The target is the RWD domain of the probable serine/threonine-protein kinase ifkC from Dictyostelium discoideum: MELEALQAIFNDEFITMDPIIINRNMDTIIEGIKPIRESARFRITIKPYVGDDEKCFVSIYLVVGFPEKYPVVLPSIQVLVNKGLPQKKAIELEEKLIRESQGKIGNIMIFDLCEIAKDFLNEN

The starting design is a 64-residue, three-helix minibinder: DAVRRLAERFASSSDPEMAELGRAVLARIRAMAGRGRSYRRRVQRRLAEAMYRFLSREQRRRRQ

The site joins the target's opening helix, including Ala5, Ala8 and Ile9, to its Gly106–Phe111 stretch. The binder's first and third helices cover it, with binder Tyr52 reaching between the two segments. All structures and binding effects here are computed, not measured. Each design alters the best binder so far, called the reference.

## Design 1: Methionine at 59

Can you tell whether Leu21 to Ala, Glu49 to Lys, Gln59 to Met and Arg63 to Asn improve or worsen binding? Leu21 lies off the interface. In helix 3, Glu49 touches target Ile9 and Phe111, Gln59 hydrogen-bonds to target Ile108's backbone, and Arg63 meets target Gly106.

They worsen predicted binding. Met59 spreads onto target Pro71 but cannot keep the backbone bond, a loss that may outweigh Asn63's new hydrogen bonds.

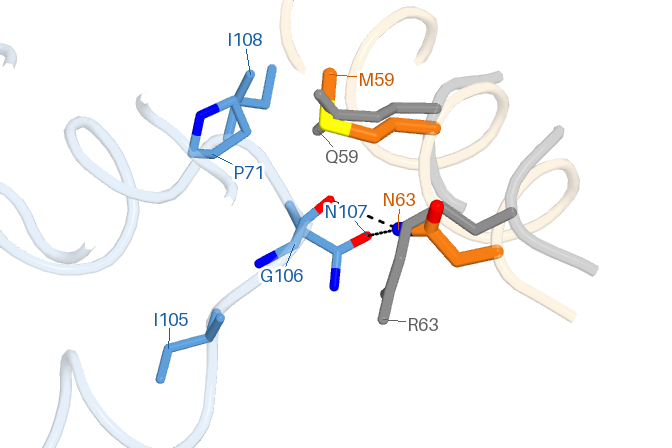
Gln59 to Met and Arg63 to Asn near target Gly106–Ile108, with old side chains gray, new ones orange and target residues blue. Only one of the repeated predictions is pictured each time, with dashes for its possible hydrogen bonds; the text goes by what most predictions agree on, which may be fewer bonds.

## Design 2: Valine at 6

What are Leu6 to Val, Glu49 to Arg, Arg53 to Gln and Ser56 to Arg likely to do? Leu6 rests on target Glu4 and Ala5, and Ser56 on target Ile108.

They should greatly diminish binding, as no reliable complex is predicted. Arginine may crowd target Ile108, though no replacement is tested alone.

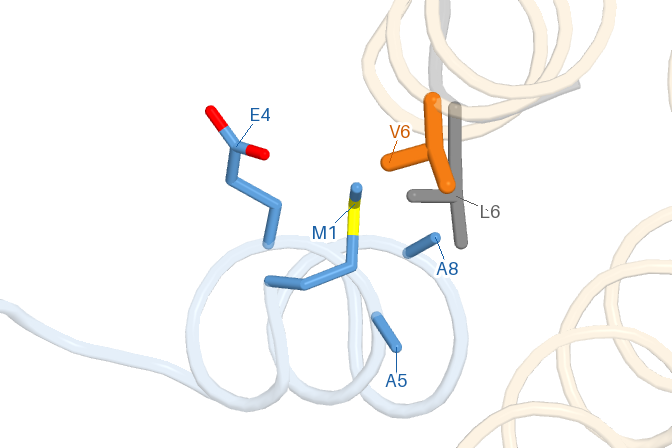
Leu6 to Val near target Glu4 and Ala5.

## Design 3: Phenylalanine at 6

Would you expect Leu6 to Phe, against the target's opening helix, to help alongside Met32 to Ile, Glu49 to Lys and Arg63 to Asn?

No, predicted engagement suffers badly. Phe6 reaches target Ala8, but binder Arg9 and Met18 leave target Met1. Perhaps the ring shifts helix 1.

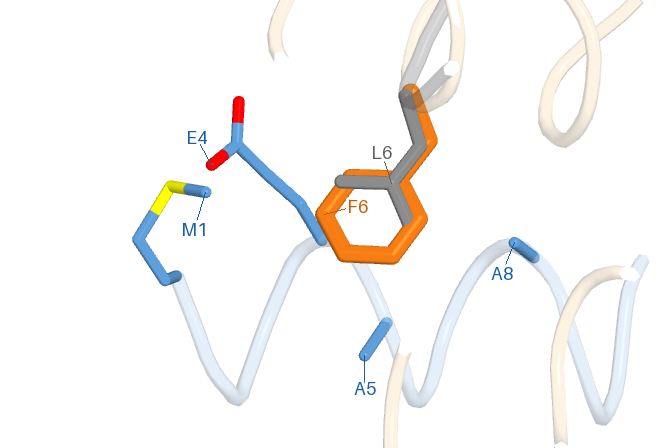
Leu6 to Phe near target Glu4, Ala5 and Ala8.

## Design 4: Aspartate at 48

Do Met18 to Phe, Ala48 to Asp, Ser56 to Ile and Gln59 to Ile improve or worsen binding? Met18 touches target Met1, Ala48 sits against target Ala8 and Ile9, and the others meet target Ile108.

They sharply worsen the prediction, leaving the binder's placement uncertain. Burying aspartate's charge against nonpolar residues is one plausible cause.

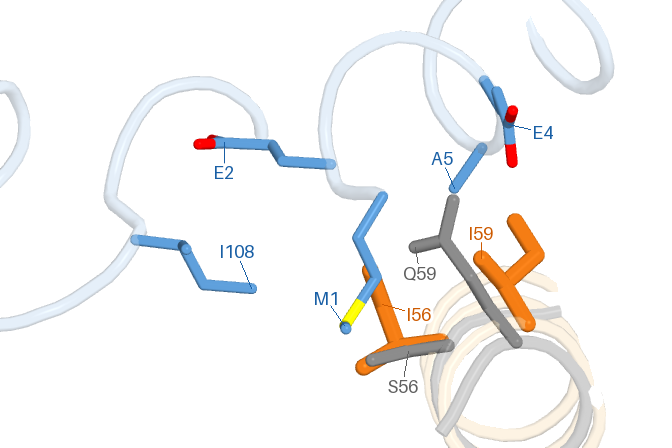
Gln59 to Ile and Ser56 to Ile with target Met1, Glu2 and Ile108, the old binder overlaid on the new pose.

## Design 5: Leucine at 2

What's the likely effect of Ala2 to Leu, Val3 to Thr, Glu49 to Lys and Arg63 to Asn? Ala2 and Val3 both touch target Ala8.

Predicted binding is enhanced, and this becomes the reference. The longer Leu2 also reaches target Gln7, Lys49 keeps glutamate's contacts, and Asn63 hydrogen-bonds to target Asn107 and the Gly106 backbone. Lys49 and Asn63 also appear in designs 1 and 3, suggesting that their companions cause those setbacks.

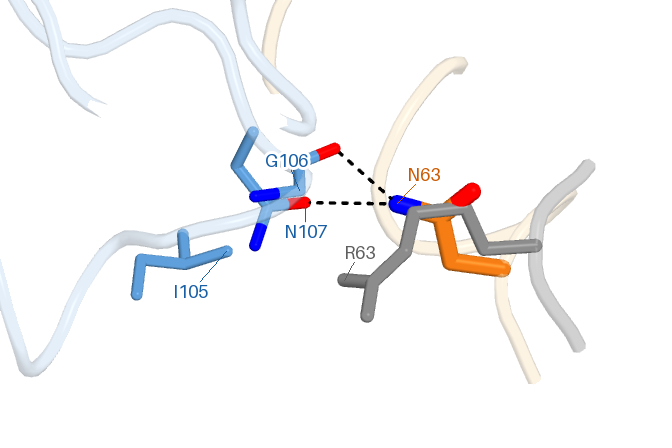
Arg63 to Asn near target Gly106 and Asn107.

## Design 6: A shorter amide

Should Leu2 to His, Ser12 to Arg, Ala50 to Asp and Gln59 to Asn help? Only Leu2 and Gln59 touch the target, at opposite ends of the site.

No, modelled engagement seems unaffected. His2 keeps leucine's contacts, and Asn59 preserves the bond to target Ile108's backbone, so either amide appears to serve.

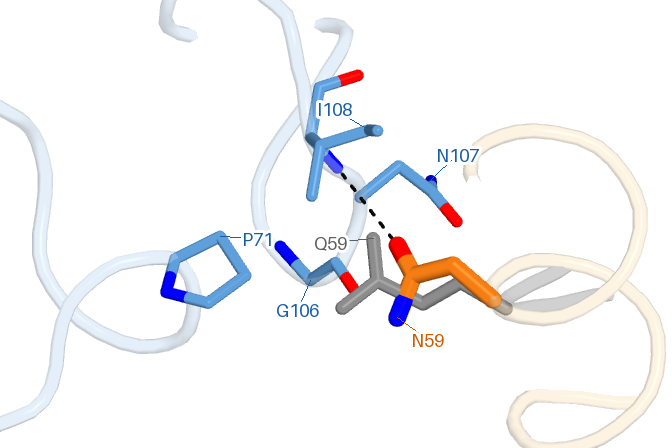
Gln59 to Asn near target Asn107 and Ile108.

## Design 7: Tyrosine at 48

Can you tell how Arg9 to His, Ala48 to Tyr, Arg53 to Met and Ser56 to Met affect binding? Arg9 forms a salt bridge with target Glu4, while Ala48 and Ser56 face target isoleucines.

Predicted binding is far worse, with no dependable arrangement. Bulk at 48 or 56 may hold helix 3 away, and histidine probably sacrifices the salt bridge.

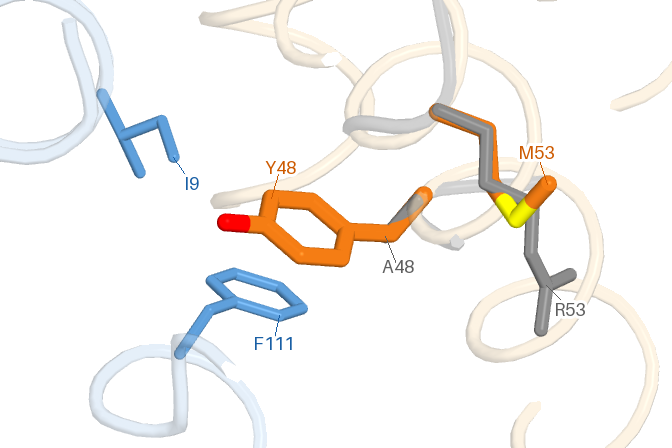
Ala48 to Tyr and Arg53 to Met with target Ile9 and Phe111, the old binder overlaid on the new pose.

## Design 8: Proline at 14

What are Ser12 to Ala, Ser14 to Pro, Arg30 to Ala and Arg35 to Glu, all outside the interface, likely to do?

Likely nothing, the prediction says. Binder Arg60 gains a salt bridge with target Asp112, without evident benefit.

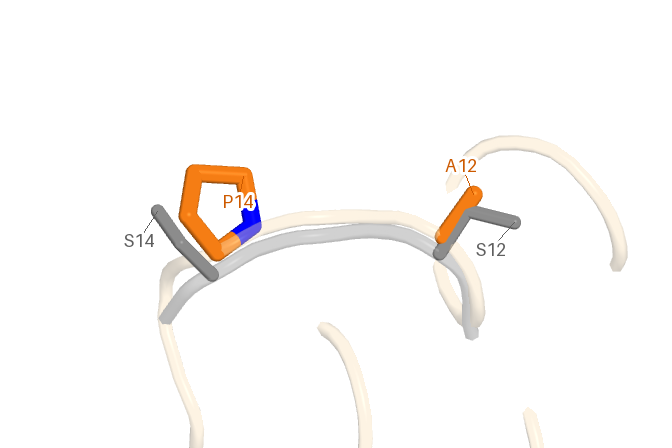
Ser12 to Ala and Ser14 to Pro, with no target residue nearby.

## Design 9: Histidine at 53

Would you expect help from Asp1 to Ser, Glu20 to Arg, Ala50 to Glu and Arg53 to His? Only Arg53 even grazes the target, at Phe111.

Yes, predicted engagement improves, and all four enter the reference. His53 settles against target Phe111. Contact between the rings may explain the gain, though the other replacements could contribute.

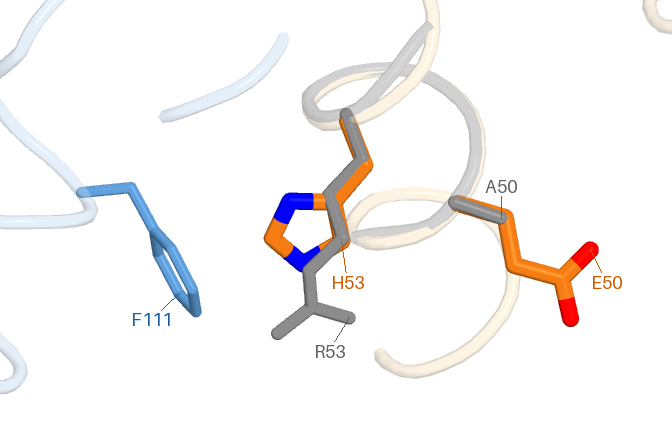
Arg53 to His and Ala50 to Glu with target Phe111.

## Design 10: Glutamates in the loops

Do Ser12 to Ala, Asp15 to Glu, Arg35 to Glu and Arg37 to Pro improve or worsen binding? None of the old residues steadily touches the target.

Neither; the prediction looks neutral. The new residues also stay off the interface.

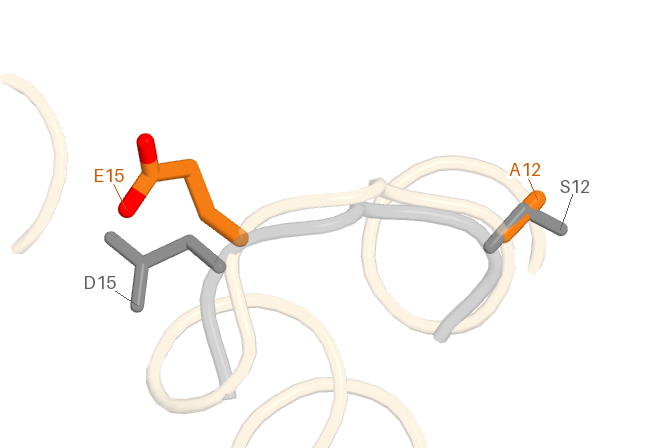
Ser12 to Ala and Asp15 to Glu, with no target residue nearby.

## Design 11: Tryptophan at 59

What might Arg42 to Lys, Ser56 to Val, Gln59 to Trp and Asn63 to Thr do? All but Arg42 line the target's Gly106–Ile108 loop.

They greatly diminish predicted binding. Trp59 lies against target Pro71 and Ile108, while Thr63 only brushes the loop. Both positions lose their hydrogen bonds, which probably costs more than the ring repays.

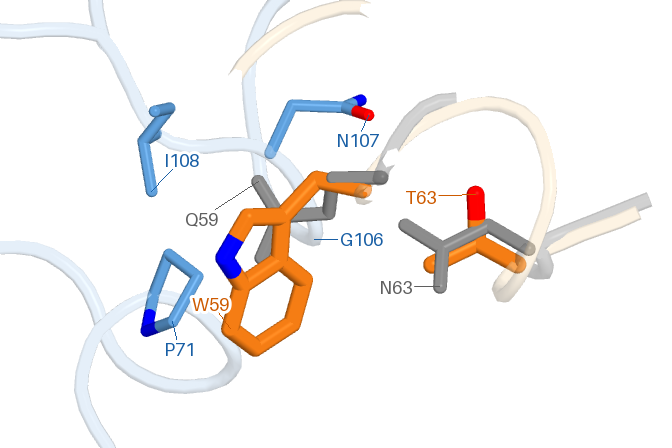
Gln59 to Trp and Asn63 to Thr near target Pro71 and Gly106–Ile108.

## Design 12: Tyrosine at 59

Would Leu2 to Met, Phe10 to Thr, Arg45 to Tyr and Gln59 to Tyr help? Phe10 covers target Met1, and Arg45 leans on target Ile9.

No, they are expected to hinder engagement severely. Tyr45 keeps its contact, but Thr10 scarcely reaches target Met1 and Tyr59 lacks the backbone bond. Either loss could matter.

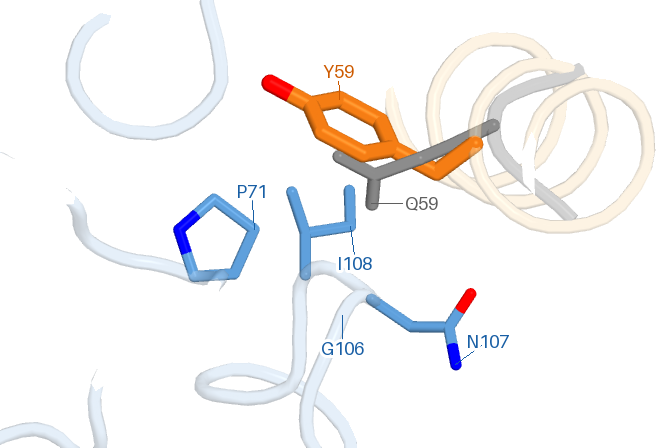
Gln59 to Tyr near target Pro71, Asn107 and Ile108.

## Design 13: Proline at 2

Is binding better or worse with Leu2 to Pro, Thr3 to Val, Arg4 to Glu and Glu8 to Arg? Leu2 touches target Gln7 and Ala8, and Thr3 skims the latter.

Neither, as modelled. Pro2 gives up target Gln7 while Val3 rests on target Ala8, perhaps an even trade. Binder Arg41 also gains backbone hydrogen bonds to target Ala8 and Ile9.

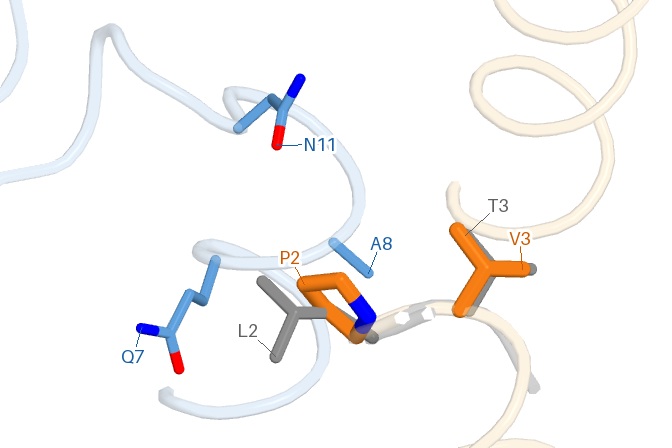
Leu2 to Pro and Thr3 to Val near target Gln7 and Ala8.

## Design 14: Along helix 2

What are Val25 to Ser, Ile29 to Leu, Met32 to Ile and Arg37 to Pro, all off the interface, likely to do?

They slightly enhance predicted binding and are kept. Binder Arg41 gains the same bonds as in neutral design 13, so contacts alone don't explain this.

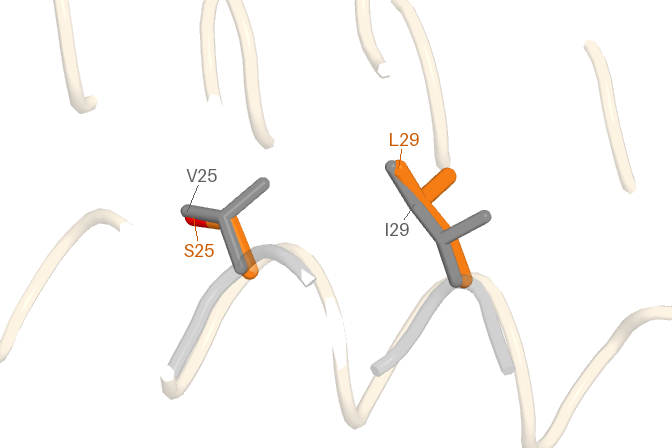
Val25 to Ser and Ile29 to Leu, with no target residue nearby.

## What the target favors

The best binder combines designs 5, 9 and 14 and is predicted to far surpass the start: SLTRRLAERFASSSDPEMARLGRASLARLRAIAGRGPSYRRRVQRRLAKEMYHFLSREQRRRNQ

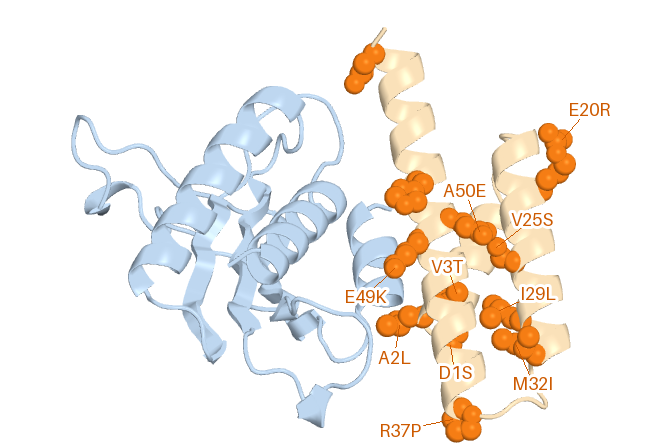
The final complex, target pale blue and binder pale orange, with changed side chains as orange spheres.

The predictions favor a binder centered on Tyr52, never replaced here, which nestles among nonpolar residues and hydrogen-bonds to target Glu2 and the target's Ile110–Phe111 backbone. Binder Lys49 and His53 flank that phenylalanine. Helix 1 offers nonpolar Leu2, Leu6 and Phe10, plus Arg9 to pair with target Glu4. Amides at binder positions 59 and 63 suit the target's Gly106–Ile108 loop.

Because replacements come in groups, each lesson is an inference. Still, the predictions favor keeping binder Leu6, avoiding bulk or charge at Ala48 and Ser56, and avoiding nonpolar or aromatic side chains at 59.